Mutating an antibody Fv against a Rhodobacterales enamine/imine deaminase

The starting design is an antibody Fv that sits mainly on two loops of an enamine/imine deaminase from Rhodobacterales. Every structure and binding effect described here is computed, not measured.

Target: MKKIETREAALPLGHYSQAIVSGDLVFVSGVLPIEPGAELDSSRSFKEQAECVLRNAAAILKEAGANLSNVVKATVYVTNIENWKDFDQAYAAAFGEHKPARAVAPVPNLHHGFDVEMELIASVSGN

Starting design: VH: QVQLVETGGGLVQPGGSLRLSCEASEINLSDYEMTWVRQAPGKGLEWVSLILKSGRTYLSDSLKGRFTVSRDNSKNTMNLEMNSLRAGDTAVYYCARLRDRSRGDKPVWGQGTTVTVSS VL: AIQLTQSPSSLSASVGDRVTITCQATHDVHPYLNWYQQKPGKAPKLLIYDADNLATGVPSRFSGSGFGTTFTFTISSLQPEDIATYFCHQDRTAPFIFGPGTKVEIK

Structure prediction before any mutation:
């Protein structure tokens, strides 16, 4: 079991790892739209937040020896379901032709006042 | 043994430019997060810049616009371009390999190179 | 931007004494607070990383603790070779600054 930690993505702000590699599977913790090395800023647009989440997720996967095309499951939490279309556009741009299993669920709020959070499971066995 | 050697220091007049280089032995710099730190005579440590494995850079706010950090992977060097130098930039400049959070490698510091900005 | 302070700015103690240095941050930096030792004319040396982890090869008399904005560095039994200046350093949020330092001397 390997703990993943990279400054290419937002470092953990609590008692968790950015990801854990177990066998061929990569378990990515919930990714918030925190710019690496910057102060927290939840005032950015939903589109900017979604893009930040996807960039952070990609950086974490890269440190684990994977990339977005290895993602088998994405679970996405939003504070406003009206943002679904903007999320889907950013998501599709990042994943391209690859279509992971996905859920998008509304929640009352997210940590630090952010509007979106995503967790992932990826598999390196297809590499 | 891993060593970092800084070069390019010297005496320069205010408004001048210098380019510092940090050359590594026994490691590829692109595998690590690398930093510049400076220390004015008799003063504390001042963080200057960080460059990540990806090439993403961070620079001290007071130095943005005058200093640039870069890495040349073909020469295995990290560079600090310093422009519009002021007396307050007089310091010993250290390069360092930061602790690798994934690999757990021990940090390494160079011995420093001295920059003096004086009329 | 985040500011760091250290107390005391200097201290003098006897061999064998317990020495404690405090670092205060203006913003929560936990756990990304590190402690460095610097001897005159030498490059800094990492002692403690991420608040409370002892760096490889560092004697066990050195320790760190802290949470949120307040962090403590301790030498459990001061040795002659521990004469140095000690700096805290935060690397959570850019700029990744150092504290002003604490000079430790032997009586």
């Amino acid at each position: 079991m390997k703990k993943i930690e990279t400054r290419e993505a937002a470092l953990p702000l609590g008692h968790y790892s950015q990801a854990i590699v177990s066998g061929d599977l990569v378990f990515v913790s919930g990714v918030l739209p925190i710019e690496p090395g910057a102060e927290l800023d939840s005032s950015r647009s939903f589109k900017e937040q979604a893009e930040c989440v996807l960039r952070n997720a990609a950086a974490i996967l890269k440190e684990a020896g994977a990339n977005l095309s290895n993602v088998v499951k994405a679970t996405v939490y939003v504070t406003n379901i009206e943002n679904w279309k903007d999320f889907d556009q950013a998501y599709a741009a990042a994943f391209g032709e690859h279509k992971p299993a996905r859920a998008v669920a509304p929640v009352p709020n997210l940590h630090h006042g952010f509007d979106v959070e995503m967790e992932l499971i990826a598999s390196v066995s297809g590499n | 043994q891993v060593q970092l050697v800084e070069t390019g220091g010297g005496l320069v007049q205010p408004g001048g430019s210098l380019r510092l280089s940090c050359e590594a032995s026994e490691i590829n710099l692109s595998d690590y997060e690398m930093t510049w730190v400076r220390q004015a005579p008799g003063k504390g440590l001042e963080w200057v810049s960080l460059i990540l494995k990806s090439g993403r850079t961070y620079l001290s706010d007071s130095l943005k616009g005058r200093f640039t950090v870069s890495r040349d992977n073909s020469k295995n060097t990290m560079n600090l371009e310093m422009n519009s130098l002021r007396a307050g930039d007089t310091a010993v400049y250290y390069c360092a390999r930061l602790r690798d959070r994934s690999r757990g490698d021990k940090p390494v510091w160079g011995q420093g190179t001295t920059v003096t900005v004086s009329s | 931007a985040i500011q760091l302070t250290q107390s005391p700015s200097s201290l003098s103690a006897s061999v064998g004494d317990r020495v404690t240095i405090t670092c205060q941050a203006t913003h929560d930096v936990h756990p990304y607070l590190n402690w460095y030792q610097q001897k005159p004319g030498k490059a800094p040396k990492l002692l403690i990383y991420d608040a409370d982890n002892l760096a490889t090869g560092v004697p066990s008399r050195f320790s760190g603790s802290g949470f949120g904005t307040t962090f403590t560095f301790t030498i459990s039994s001061l040795q002659p070779e521990d004469i140095a200046t000690y700096f805290c350093h935060q690397d959570r949020t850019a700029p990744f600054i150092f504290g002003p330092g604490t000079k430790v001397e032997i009586k």

Antibody residues are marked HC (heavy chain) or LC (light chain) and numbered sequentially along each chain. Target R7 lies between HC E33 and LC D91, forming salt bridges with both. HC K53 and HC S54 hydrogen-bond to target E8, HC R101 pairs with target E5, and LC Y32 rests against target L11 and P12. HC Y58 and LC CDR3 meet the target's P36–E39 loop, while HC K53 and HC S102 reach the helical target residue E63. Each candidate is compared with the parent sequence, the best design so far.

1. The first candidate combines HC Y58V, HC S102H and LC Y32F. The original residues hydrogen-bond to the target's P36 backbone, E63 and P12 backbone, respectively. The combination is predicted to be severely damaging and is dropped. No reliable pose emerges; lost hydrogen bonds may contribute, but no single mutation can be blamed.

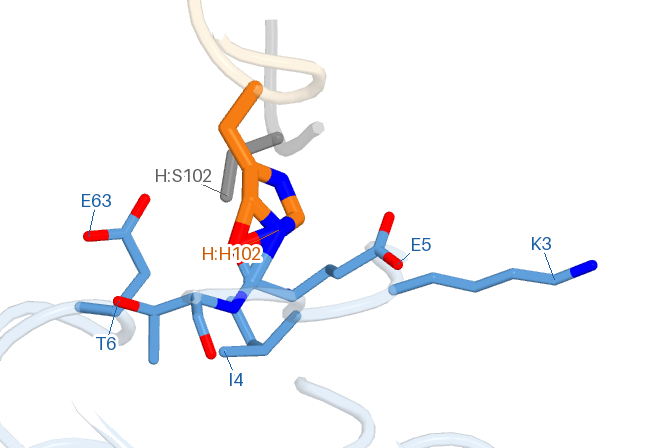
HC S102H beside target K3, I4, E5, T6 and E63, with the old side chain gray, the new one orange and target residues blue. Only one of the repeated predictions is pictured each time, with dashes for its possible hydrogen bonds; the discussion ignores those that don't recur across predictions.

2. HC R56F replaces a CDR2 arginine that only grazes target E8 and P36. It comes out far behind in the prediction, so the arginine stays. The Fv cannot be placed with confidence. Such light contacts do not explain this, although positive charge may help near an acidic surface.

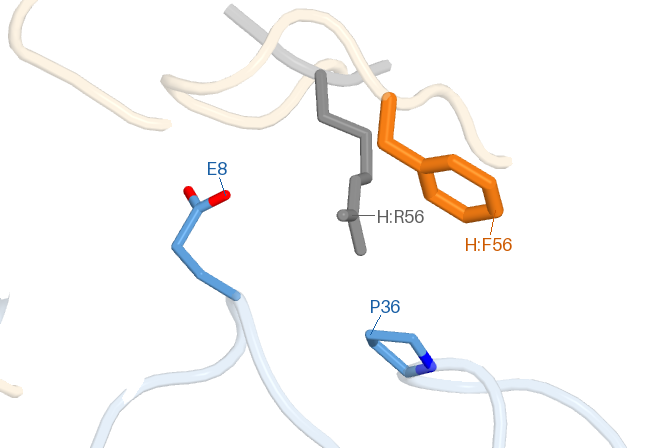
HC R56F with target E8 and P36.

3. LC F96V shrinks a CDR3 side chain that brushes target R7 and G37. The modelled interaction gets weaker, and the parent sequence stands. Valine makes no lasting target contact, while LC Y32 gives up target L11 and its bond to the P12 backbone, engaging E5 instead. The phenylalanine may therefore brace the surrounding interface.

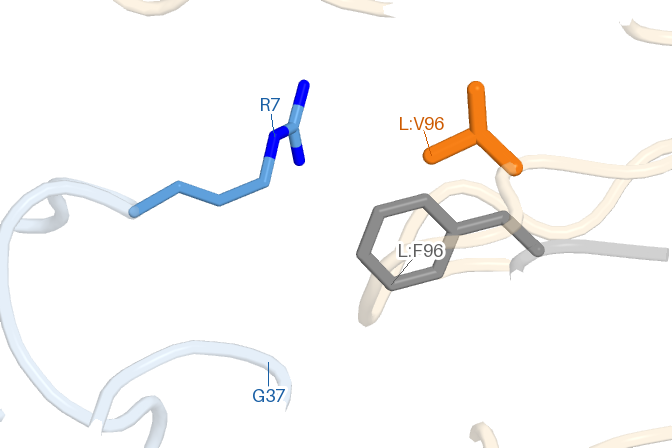
LC F96V with target R7 and G37.

4. LC T93R changes a CDR3 threonine lying against target A38 and E39. It is predicted to impair binding and is not kept. Arginine touches target G37 and gains a salt bridge to E39, but the backbone hydrogen bond between LC A94 and target G37 disappears, as does HC R101's contact with target L11. The new charge pair apparently does not repay that disturbance.

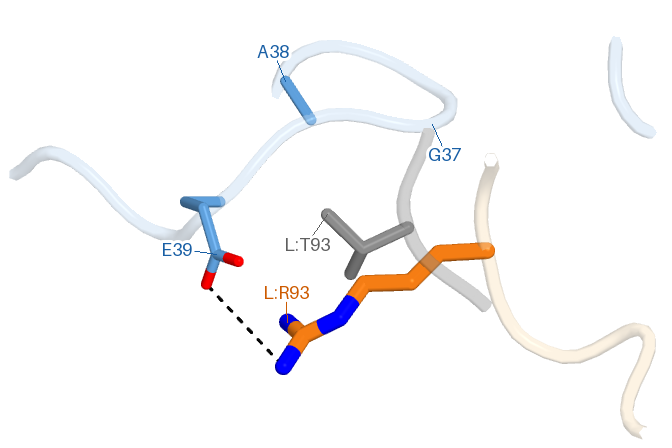
LC T93R with target G37, A38 and E39.

5. LC A94Y enlarges the CDR3 residue whose backbone bonds to that of target G37. This candidate is expected to be a much stronger binder and becomes the parent sequence. Tyrosine keeps the bond and packs against the glycine, whose lack of a side chain plausibly leaves room for a ring. LC F96 also settles against target R7, and LC H27 against target E39. The added packing seems to outweigh the losses, which include HC Y58's hold on target P36 and G37.

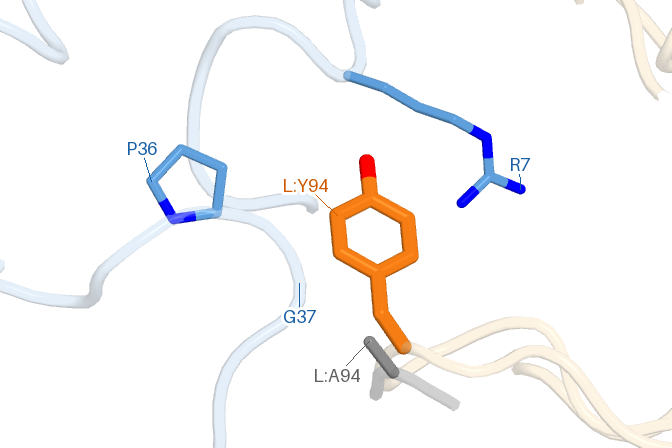
LC A94Y with target R7, P36 and G37.

6. HC R101N removes a CDR3 charge that pairs with target E5 but also lies near target R7. The mutation is predicted to be advantageous and is carried forward. Asparagine still packs against target E5, with a hydrogen bond replacing the salt bridge. Relief of repulsion from target R7 may explain the gain in this background.

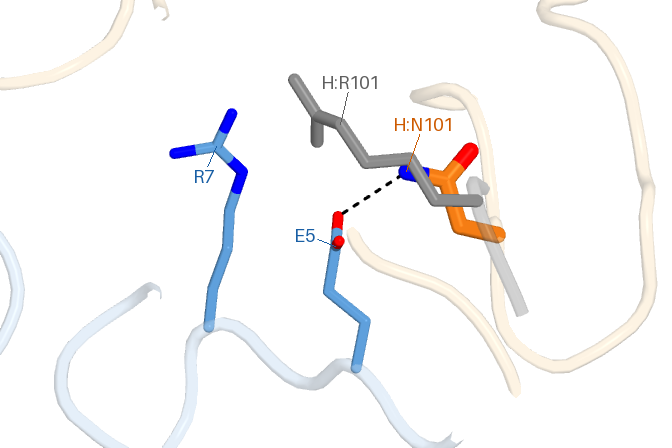
HC R101N with target E5 and R7.

7. HC E33Q, HC S54D and LC T93R arrive together. In the parent sequence, the glutamate packs against target R7, the serine hydrogen-bonds to target E8, and the threonine to target E39. The candidate falls far behind in the prediction and is discarded. It has no dependable pose to inspect. An aspartate beside target E8 could be repulsive, but its effect cannot be separated from the others.

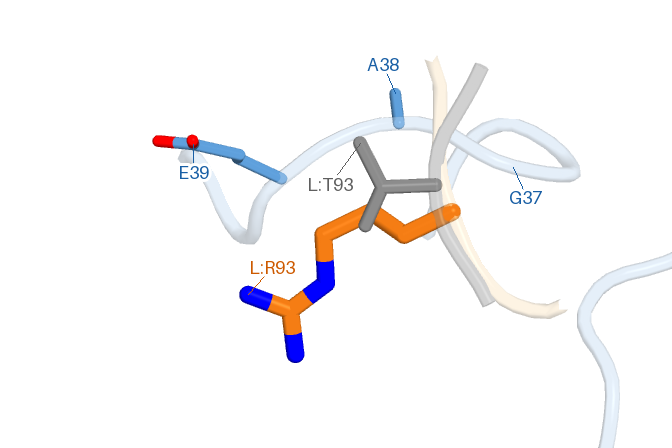
LC T93R beside target G37, A38 and E39.

8. LC F96R replaces the ring that now lies against target R7. It is predicted to impair binding severely, and phenylalanine is retained. No convincing pose is found. Repulsion between the arginines is plausible, and together with the valine result this suggests a preference for a large, uncharged side chain.

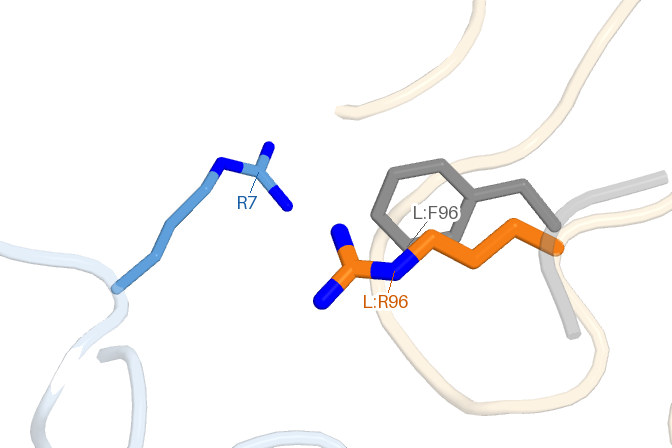
LC F96R with target R7.

9. LC H30Y alters a CDR1 histidine with no persistent target contact. The modelled interaction gets stronger, and the mutation joins the parent sequence. Tyrosine packs against target L13, while LC R92 leaves that leucine and hydrogen-bonds to the target A38 backbone. An aromatic ring probably covers the leucine better than a flexible, charged side chain does.

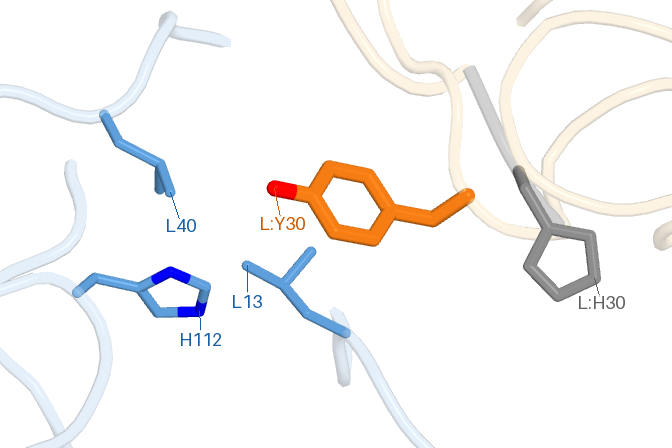
LC H30Y with target L13, L40 and H112.

10. HC S54N changes the CDR2 serine that bonds to target E8 through both backbone and hydroxyl. The candidate is expected to be a much weaker binder and is set aside. Asparagine touches target E8 and keeps the backbone bond, but the side-chain bond is gone, and HC L52 loses its packing on target R7 and E8. The site seems to need a small hydrogen-bond donor.

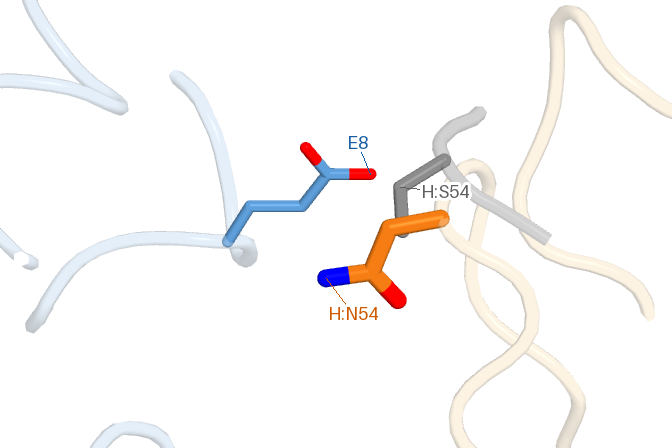
HC S54N with target E8.

11. HC S54K puts lysine in place of the same serine, bonded to target E8. This is predicted to be highly damaging, so serine remains. Lysine forms no salt bridge with target E8, loses the serine's hydrogen bonds and ends up near the positive target K62. HC K53 also loses its bond to target E8. Fit appears to matter more here than opposite charge.

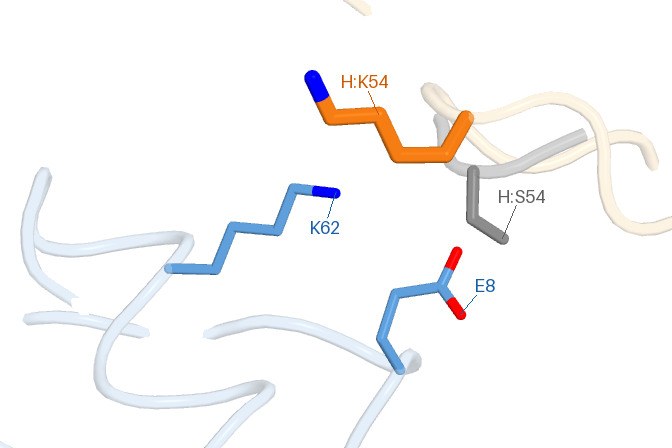
HC S54K with target E8 and K62.

12. HC N101S, LC Y32A and LC Y94L change the residues contacting target E5, the L11–P12 stretch and G37, respectively. The modelled interaction gets much weaker, and none is kept. Serine still bonds to target E5 and leucine preserves the target G37 contacts, but alanine makes no stable contact, and LC Y30 loses target L13. Removing the LC Y32 ring is the likeliest cause, though it is not tested alone.

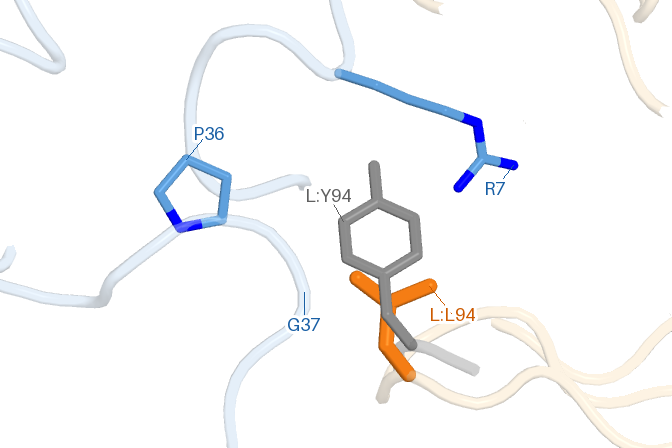
LC Y94L with target R7, P36 and G37.

13. LC Y32H, LC R92H and LC Y94H replace residues touching the target's L11–P12 stretch, A38 backbone and G37, respectively. In the prediction this candidate comes out far behind, leaving the parent sequence unchanged. LC H32 keeps its bond to target P12 but no longer packs against it, LC H92 moves onto target L11 and L13, and LC H94 holds target G37. LC Y30 again loses target L13. Poorer cover of this hydrophobic stretch may be responsible, but the individual effects are unresolved.

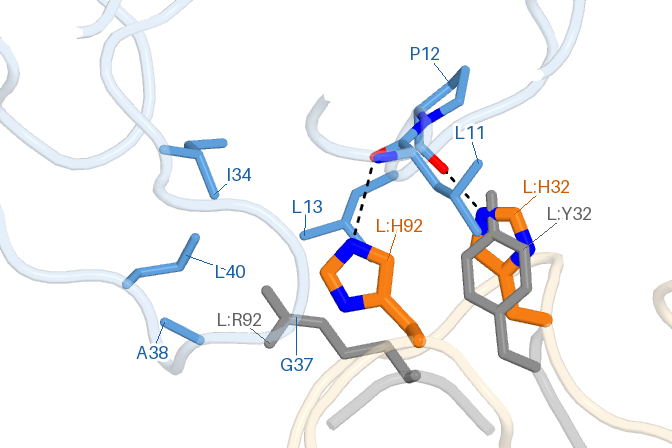
LC R92H and LC Y32H with target L11, P12, L13, I34, G37, A38 and L40.

14. HC E33D, HC N101R and LC P31Y are combined. The glutamate forms a salt bridge with target R7, the asparagine bonds to target E5, and the CDR1 proline has no regular target contact. The set is predicted to improve binding and is adopted. LC Y31 hydrogen-bonds to the target G14 backbone, and LC R92 pairs with target E39. The restored HC R101 regains its salt bridge to target E5 and packs against L11, though it is again close to R7. HC D33 loses target R7 and sits near the like-charged E8. Since asparagine earlier outranked arginine at HC 101, either that preference depends on context or the other mutations offset its reversal.

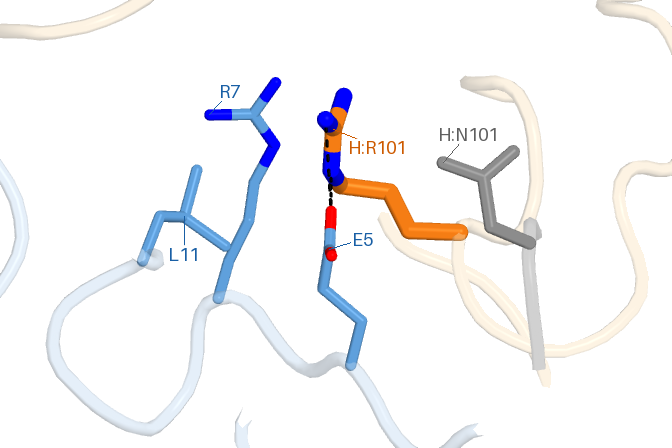
HC N101R with target E5, R7 and L11.

This last candidate is the best overall and is expected to be a much stronger binder than the starting design. It carries HC E33D, LC H30Y, LC P31Y and LC A94Y, and its interface is predicted with confidence.

Final design: VH: QVQLVETGGGLVQPGGSLRLSCEASEINLSDYDMTWVRQAPGKGLEWVSLILKSGRTYLSDSLKGRFTVSRDNSKNTMNLEMNSLRAGDTAVYYCARLRDRSRGDKPVWGQGTTVTVSS VL: AIQLTQSPSSLSASVGDRVTITCQATHDVYYYLNWYQQKPGKAPKLLIYDADNLATGVPSRFSGSGFGTTFTFTISSLQPEDIATYFCHQDRTYPFIFGPGTKVEIK

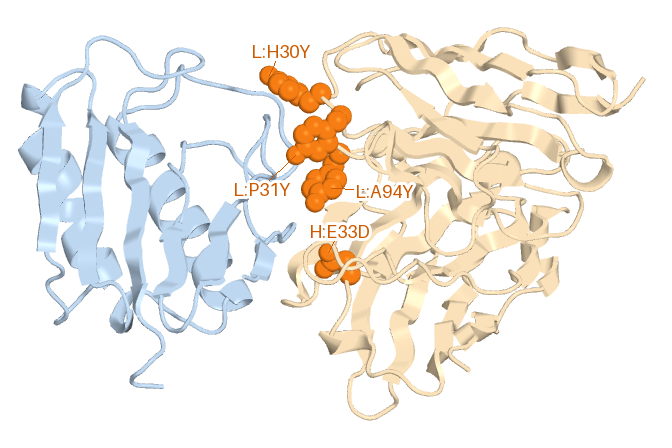
The final complex, with the target pale blue, the binder pale orange and side chains that differ from the start as orange spheres.

The predictions favor a binder that holds the target's charged residues precisely and lays aromatic rings over its loops. Target R7 is held by acidic LC D91, with hydrophobic support from LC F96 and HC L52. Target E8 is best served by a small hydroxyl at HC 54, while HC K53 and HC S102 engage target E63. Target E5 accepts arginine or asparagine at HC 101. Tyrosines at LC 94, against target G37, and LC 30, against target L13, have the clearest support among the added rings. The evidence for LC Y31, LC Y32 and HC D33 comes only from combined mutations.

The predictions disfavor longer side chains at HC 54, a small or positive residue at LC 96, arginine at LC 93 and phenylalanine in place of HC R56. They also suggest caution with any change that uncovers target L11–L13 or gains a salt bridge at the cost of the backbone bond to target G37.